# A nanobody against a DUF2202 protein, mutation by mutation

The surface we are concerned with was mostly helical, rich in glutamates, with a tyrosine and a histidine among them and a short loop alongside. It belonged to our target, a DUF2202 domain-containing protein from Clostridiaceae, and the binder covering it was a nanobody. Every structure and outcome here was computed, and none was measured in an assay.

The target sequence: MYGAIRSKLDNDLTLEKMLIYAIEDEYLARTEYELALKSLGDEKPFNSIINSEVHHINWLKELLQKYNIPIPEDRSYEFLKMPSSLDEALEYGIHAEIENIEMYERFLSHSLPEDVQEVFKKLRDSSKGHLLVLKNRKEKI

The starting nanobody: QLQLVESGGGLVQAGGSMRLSCAASRNIARYFFGWHRQAPGKQRELVAKIGEYFTSYADSVKGRFTISRDNTKNTVYLQMNSLKVEDTAVYYCAAWYFRSGEPYWGQGTQVTVSS

Structure prediction before any mutation:
């Protein structure tokens, strides 16, 4: 297990663990949308959302460096399947954003340094925006 | 931990219909389900897959089979119409949580289509 799903199994969250789970889940999100684009071509909204994921990863890398936590290798490809249709890709994206939002909401219930708290709020709110865009695209099918 | 129980298999004449059920032991929200089948001497193959928002079908069954789910009953169905002798197989229900590891499997139910 990896990212947000792995974090659900952890009953003893620390700052280091939360930062690792967060960047793992942002790696998963980037790879999910890369696979959607590879399968479907330059399809909206995947082509816009993927650009956000690069920025999200960079924000988390800055925090990991600040707190002297080694940046983990991106292993996200080990956990993902190529979608075979637009409907399947949208469902993967919708589930991914829901799990990501729930992960950050749980992390934000913990005591966090102000800089980490600010980044987690931004990432959660960005994922809420992505979820809305994905759901709107699904409704047009 | 998640238990799956298939039912509804049996003997049916070619051209007939049959409905398989897969009852889950707990809430199936955010679970994906698949029906697989294994004919004698062949490898197990995916027949139909269902998430919350999508379905997909193997080419050999498209237009004849319909997968559906009822989350309030924790049950997934496979409606099989216009059955052919080549649909004869043991049918297995599989379930997995989004991005989780190995699927959970049922014990299988035999479907036999006679000419």
């Amino acid at each position: 297990m990896y990212g947000a799903i792995r974090s659900k199994l952890d009953n003893d969250l620390t700052l280091e663990k939360m930062l690792i789970y967060a960047i793992e889940d942002e790696y998963l999100a980037r790879t999910e949308y890369e696979l959607a684009l590879k399968s479907l071509g330059d399809e909206k909204p995947f082509n816009s959302i993927i650009n956000s994921e690069v920025h999200h990863i960079n924000w988390l890398k800055e925090l990991l460096q600040k707190y002297n936590i080694p940046i983990p290798e991106d292993r996200s490809y080990e956990f993902l399947k190529m979608p075979s249709s637009l409907d399947e890709a949208l469902e993967y994206g919708i589930h991914a954003e829901i799990e990501n939002i729930e992960m950050y909401e749980r992390f934000l219930s913990h005591s966090l340094p102000e800089d980490v708290q600010e980044v987690f709020k931004k990432l959660r709110d960005s994922s809420k925006g992505h979820l809305l865009v994905l759901k709107n695209r699904k409704e047009k099918i | 931990q998640l238990q799956l129980v298939e039912s509804g298999g049996g003997l049916v004449q070619a051209g007939g219909s049959m409905r398989l059920s897969c009852a889950a032991s707990r809430n199936i929200a955010r679970y994906f389900f698949g029906w697989h089948r294994q004919a004698p001497g062949k490898q197990r193959e995916l027949v139909a897959k269902i998430g919350e928002y999508f379905t997909s079908y193997a080419d050999s069954v498209k237009g004849r089979f319909t997968i559906s789910r009822d989350n309030t009953k924790n049950t997934v169905y496979l409606q099989m119409n216009s059955l052919k002798v080549e649909d004869t197989a043991v049918y297995y229900c599989a379930a997995w949580y989004f991005r989780s590891g190995e699927p959970y499997w049922g014990q299988g139910t035999q479907v036999t289509v006679s000419s």

Numbering ran sequentially along each chain, not by an antibody scheme. At the start, the binder's CDR1 lay against target E91, Y92 and H95, its CDR2 met target E88 and E91, and its CDR3 reached target D25, E32 and E99. Each trial made one mutation in the best binder so far, which I'll call the reference.

## 1. S56→N

S56→N, in CDR2, was predicted to be harmless but no improvement, so the reference stayed. The serine had no lasting contact with the target, and the asparagine only grazed target S84, S85 and E88. Nearby, binder Y53 lost a backbone hydrogen bond to target K138.

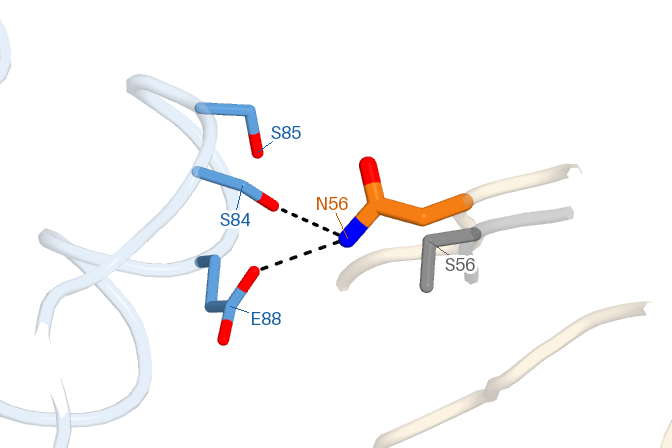
S56→N, with the old side chain in gray, the new one in orange, and target S84, S85 and E88 in blue. In every panel, a dashed line is a polar contact in that particular model; the text goes by what most predictions agree on, which may be fewer bonds.

## 2. K49→G

With K49→G, the nanobody was far less likely to bind, by the model. This CDR2 lysine had formed a salt bridge with target E88, and the glycine variant could not be placed reliably. The charge pair may have helped anchor the loop.

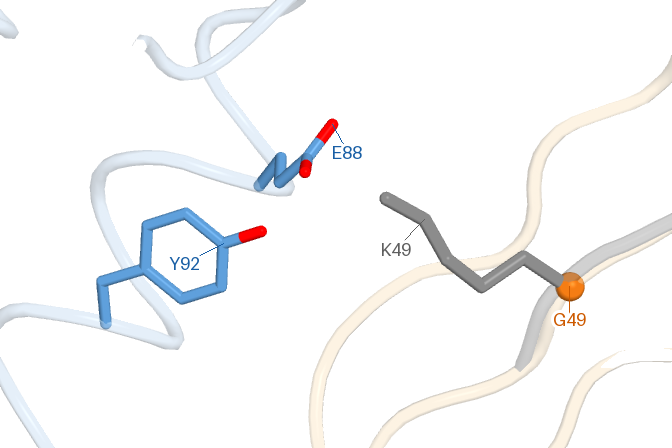
K49→G, laid onto the reference pose, with target E88 and Y92.

## 3. Y53→P

Y53→P underperformed badly in silico. The CDR2 tyrosine had rested against target E91, I94 and K138, with backbone hydrogen bonds to E91 and K138. No trustworthy complex emerged for proline, which lacks an amide hydrogen and restricts the backbone, so it may have disrupted that bonding.

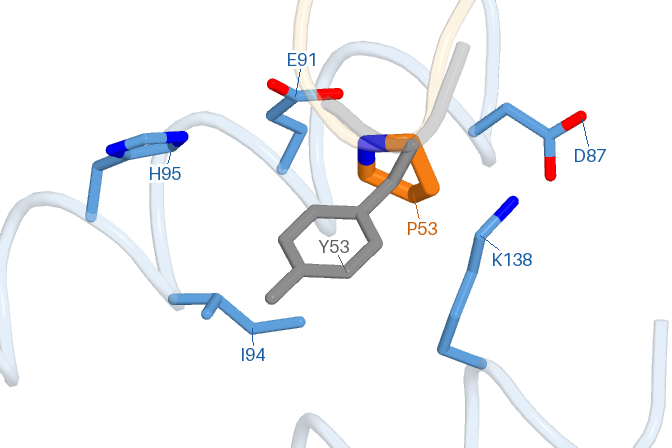
Y53→P, laid onto the reference pose, near target E91, I94 and K138.

## 4. F54→L

The modelled interaction got much weaker with F54→L. In CDR2, the phenylalanine had lain across target D87, E88 and E91, making a backbone hydrogen bond to E91. The variant's placement was uncertain, suggesting that a branched hydrophobic group could not replace the broad, flat ring.

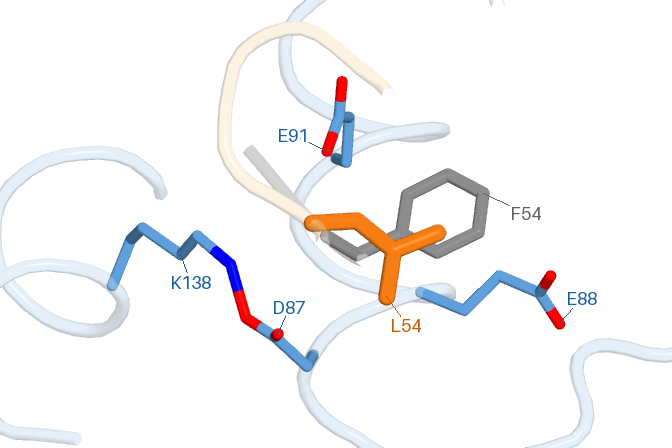
F54→L beside target D87, E88, E91 and K138.

## 5. G51→H

G51→H was predicted to be very harmful. This CDR2 glycine had only brushed target E91, yet with histidine the model found no convincing arrangement. Perhaps there was little room for a side chain, or the loop needed glycine's backbone freedom.

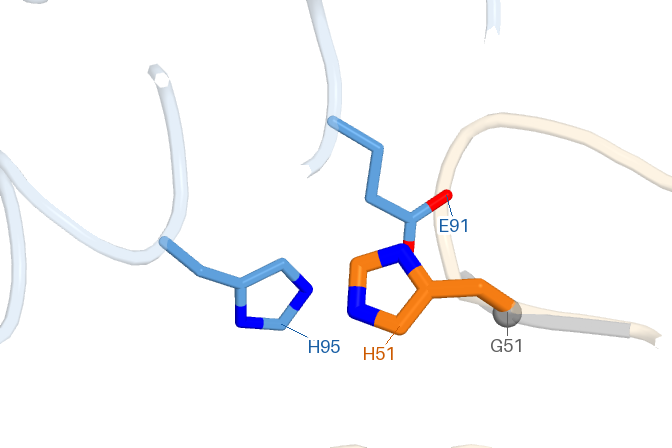
G51→H, laid onto the reference pose, with target E91 and H95.

## 6. P103→D

The P103→D variant was predicted to bind more tightly and became the reference. Where the CDR3 proline had made no consistent contact, aspartate formed a salt bridge with K81 in the target's loop, a plausible source of the gain. Other contacts moved too: binder K49 gained a hydrogen bond to the backbone of target M82, while binder R30 lost its salt bridges to target E99 and E102.

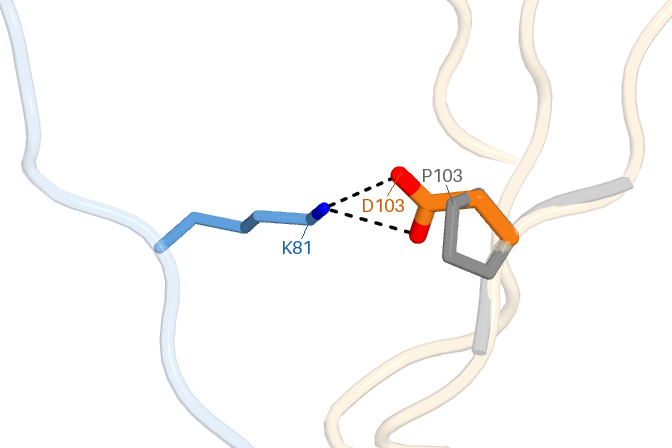
P103→D and target K81, with the earlier binder laid onto the new pose.

## 7. G51→D

G51→D made the modelled interaction far weaker. Unlike glycine, the aspartate hydrogen-bonded to target H95, but it also put a negative charge beside target E91. The binder shifted, and its F32 lost contact with target Y92. Repulsion may have added to the cost of replacing glycine.

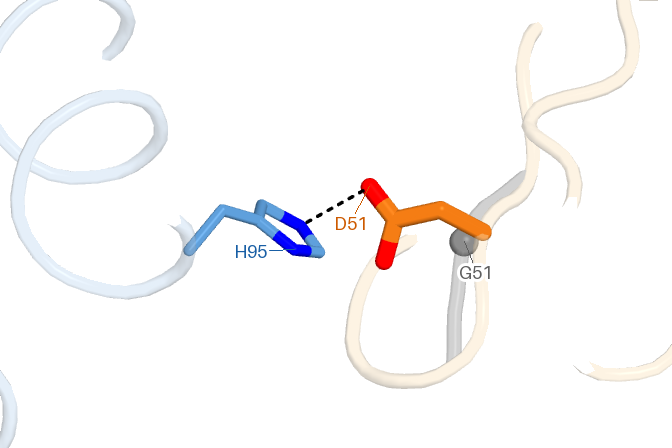
G51→D and target H95, with the earlier binder laid onto the new pose.

## 8. G101→K

In CDR3, G101→K underperformed the reference in silico. Glycine had just skimmed target E78 and F79, whereas lysine leaned on both and formed a salt bridge with E78. It also approached the positive charge of target R75, which may have outweighed the added contacts.

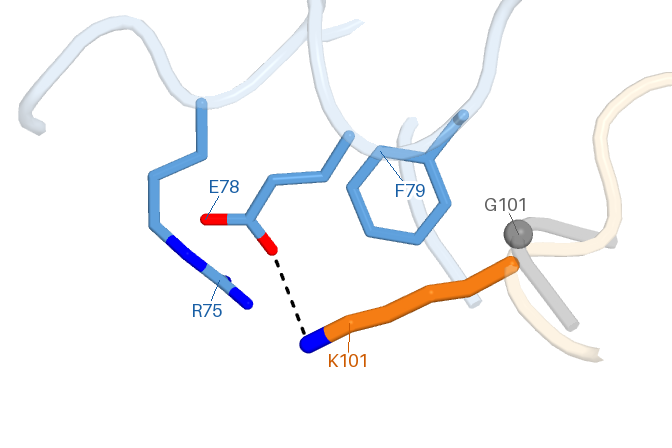
G101→K with target R75, E78 and F79.

## 9. G51→R

By the model, G51→R left the nanobody much less likely to bind. Glycine's faint contact with target E91 gave way to a complex too uncertain to interpret. Histidine, aspartate and arginine had now all fared poorly here, which pointed to space or backbone shape more than charge.

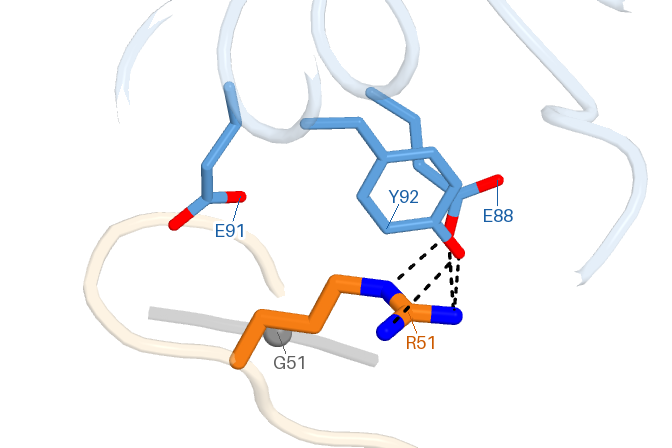
G51→R with target E88, E91 and Y92.

## 10. F54→K

Much weaker binding was predicted for F54→K. In this reference, the ring had touched target D87, E88, E91 and Y92. You might expect lysine to suit such acidic neighbors, but the variant had no dependable placement, so the ring's packing probably mattered more than complementary charge.

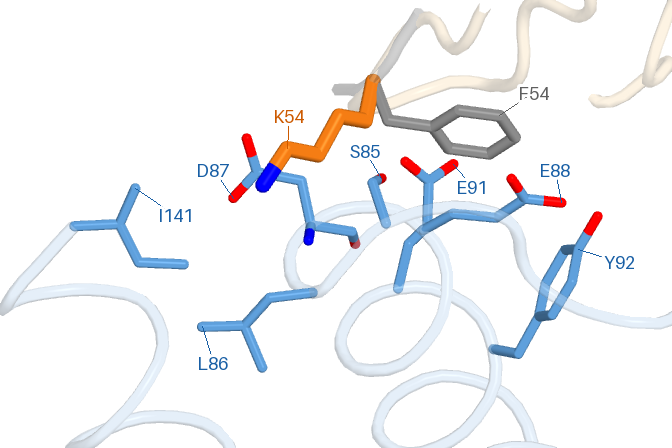
F54→K, laid onto the reference pose, near target D87, E88, E91 and Y92.

## 11. W96→D

W96→D, in CDR3, was predicted to be harmful. Both residues sat against target K81, and the aspartate formed no salt bridge with it. Binder K49 also traded its hydrogen bond to target M82 for one to Y92. These contacts did not clearly explain the result, though tryptophan's bulk may have supported the loop.

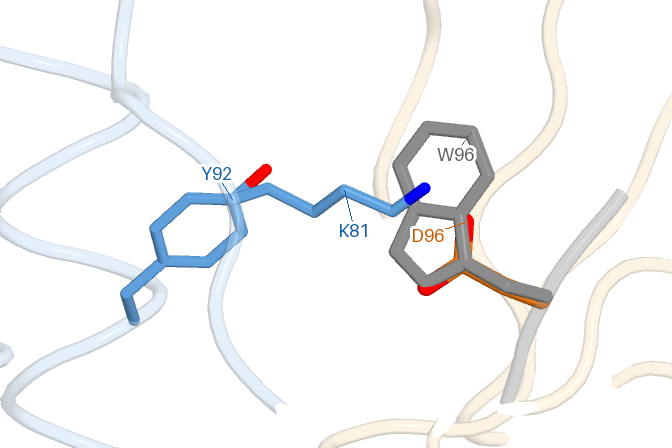
W96→D with target K81 and Y92.

## 12. Y53→W

Y53→W left the modelled interaction about as strong as before and was not carried forward. Tryptophan kept the backbone hydrogen bond to target E91 and the contacts with E91 and K138, and also reached target I94. The larger ring fitted, but seemed to offer no advantage.

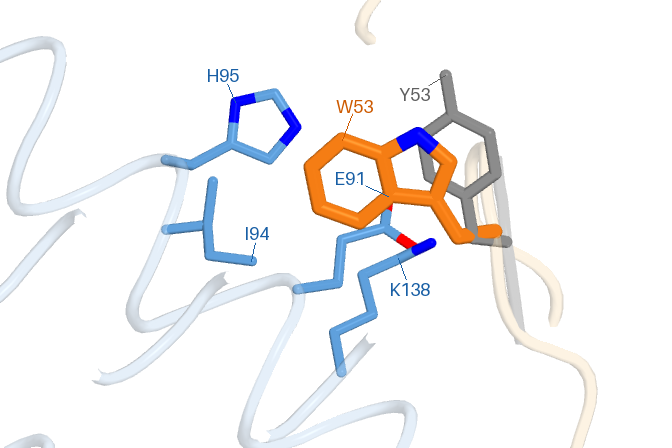
Y53→W with target E91, I94, H95 and K138.

## 13. F54→R

F54→R underperformed by a wide margin in silico. The model could not settle on a complex once arginine replaced the ring lying over target D87, E88, E91 and Y92. Together with leucine and lysine, this suggested a need for phenylalanine's shape, although no other aromatic residue was tried.

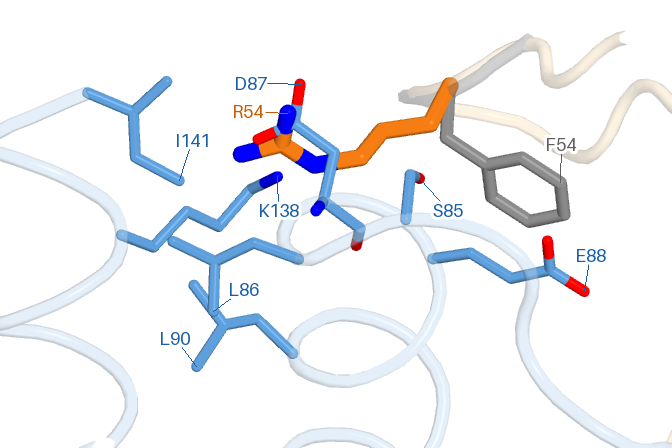
F54→R, laid onto the reference pose, near target D87, E88 and K138.

## 14. F98→Y

F98→Y was predicted to be helpful, and it joined D103 in the reference. The CDR3 phenylalanine had nestled against target Y92, H95 and A96. Tyrosine stayed against Y92 and A96, reached target L80 and hydrogen-bonded to target E32. Its hydroxyl probably supplied a polar anchor while preserving ring packing. Binder R30 also recovered its salt bridges to target E99 and E102.

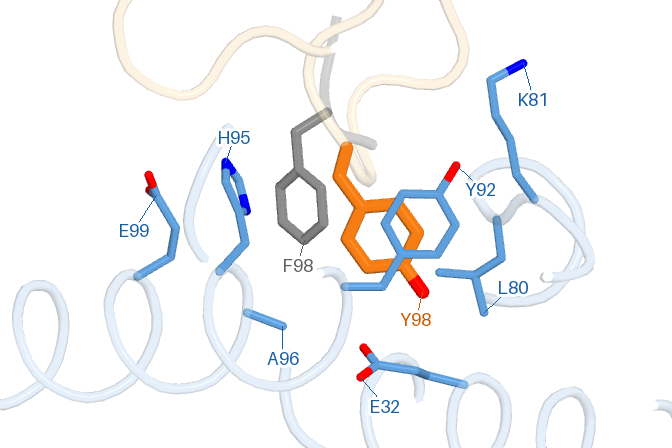
F98→Y among target E32, L80, Y92, H95 and A96.

## 15. D103→W

With D103→W, the nanobody was predicted to bind far more weakly. Tryptophan still touched target K81, but the salt bridge was gone, as was a hydrogen bond from binder W96 to target Y92. Since aspartate had also beaten proline, charge pairing appeared to be what this position rewarded.

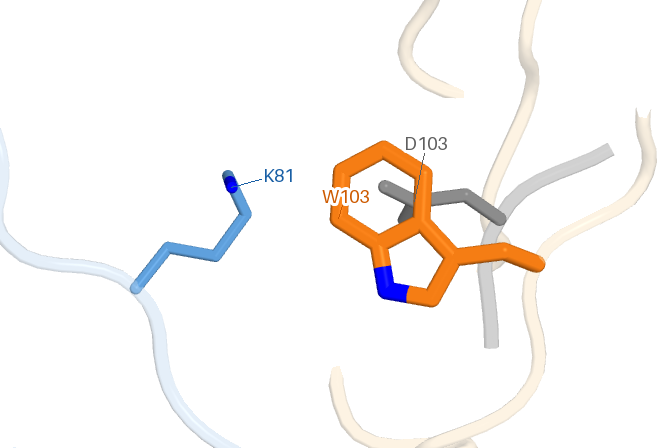
D103→W beside target K81.

## 16. Y53→D

Y53→D outperformed the reference in silico and was kept. Aspartate gave up the ring's packing against target E91, but retained the backbone hydrogen bond to it and added one to target K138. A negative charge may have suited that lysine, though no salt bridge appeared. With tryptophan tolerated and proline disfavored, the backbone seemed more important here than a ring.

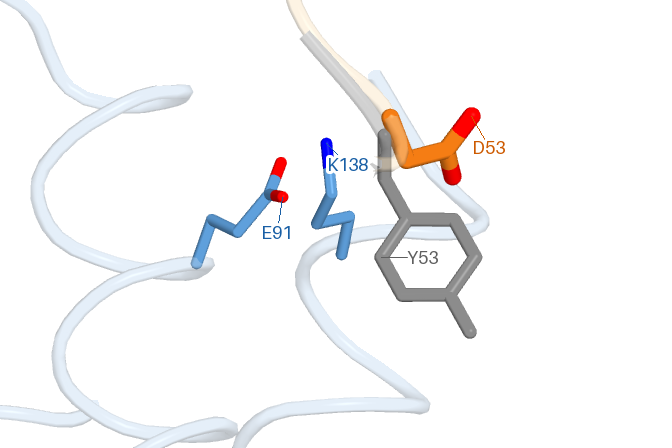
Y53→D with target E91 and K138.

## What this target wanted

The best design overall carried Y53→D/F98→Y/P103→D. It far outperformed the start in silico, and its interface was predicted with confidence.

Its sequence: QLQLVESGGGLVQAGGSMRLSCAASRNIARYFFGWHRQAPGKQRELVAKIGEDFTSYADSVKGRFTISRDNTKNTVYLQMNSLKVEDTAVYYCAAWYYRSGEDYWGQGTQVTVSS

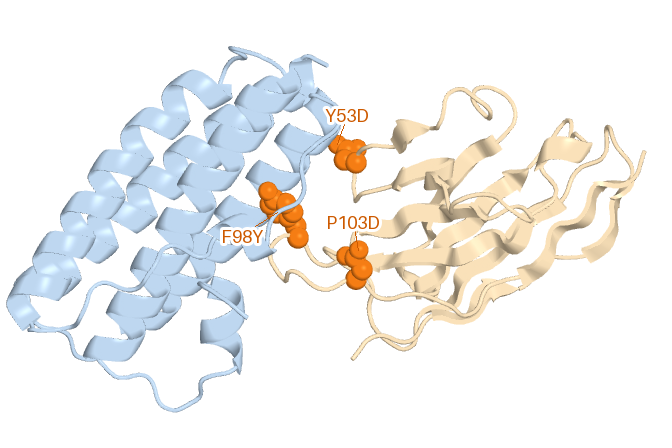
The whole final complex, with the target in pale blue, the binder in pale orange and the side chains of Y53→D/F98→Y/P103→D as orange spheres.

So what did the predictions favor? They favored aromatic rings against the target's helices, supported by well-placed charge pairs. In CDR2, that meant phenylalanine at 54 over target D87, E88 and E91, lysine at 49 for target E88, and glycine at 51. Position 53 appeared to need a backbone able to hydrogen-bond to target E91, and aspartate did best among the residues tried.

In CDR3, the preferences were tryptophan at 96, tyrosine at 98 to reach target E32, and aspartate at 103 for target K81. Binder R30, F32, Y97 and R99 also carried the interface, the arginines through salt bridges and the rings largely through packing, but none was varied.

The predictions argued against replacing the glycines at 51 and 101 with large or charged side chains, putting proline at 53, giving up the rings at 54 and 96, or removing the charges at 49 and 103. And acidic as this surface was, adding lysine or arginine weakened predicted binding wherever it was tried.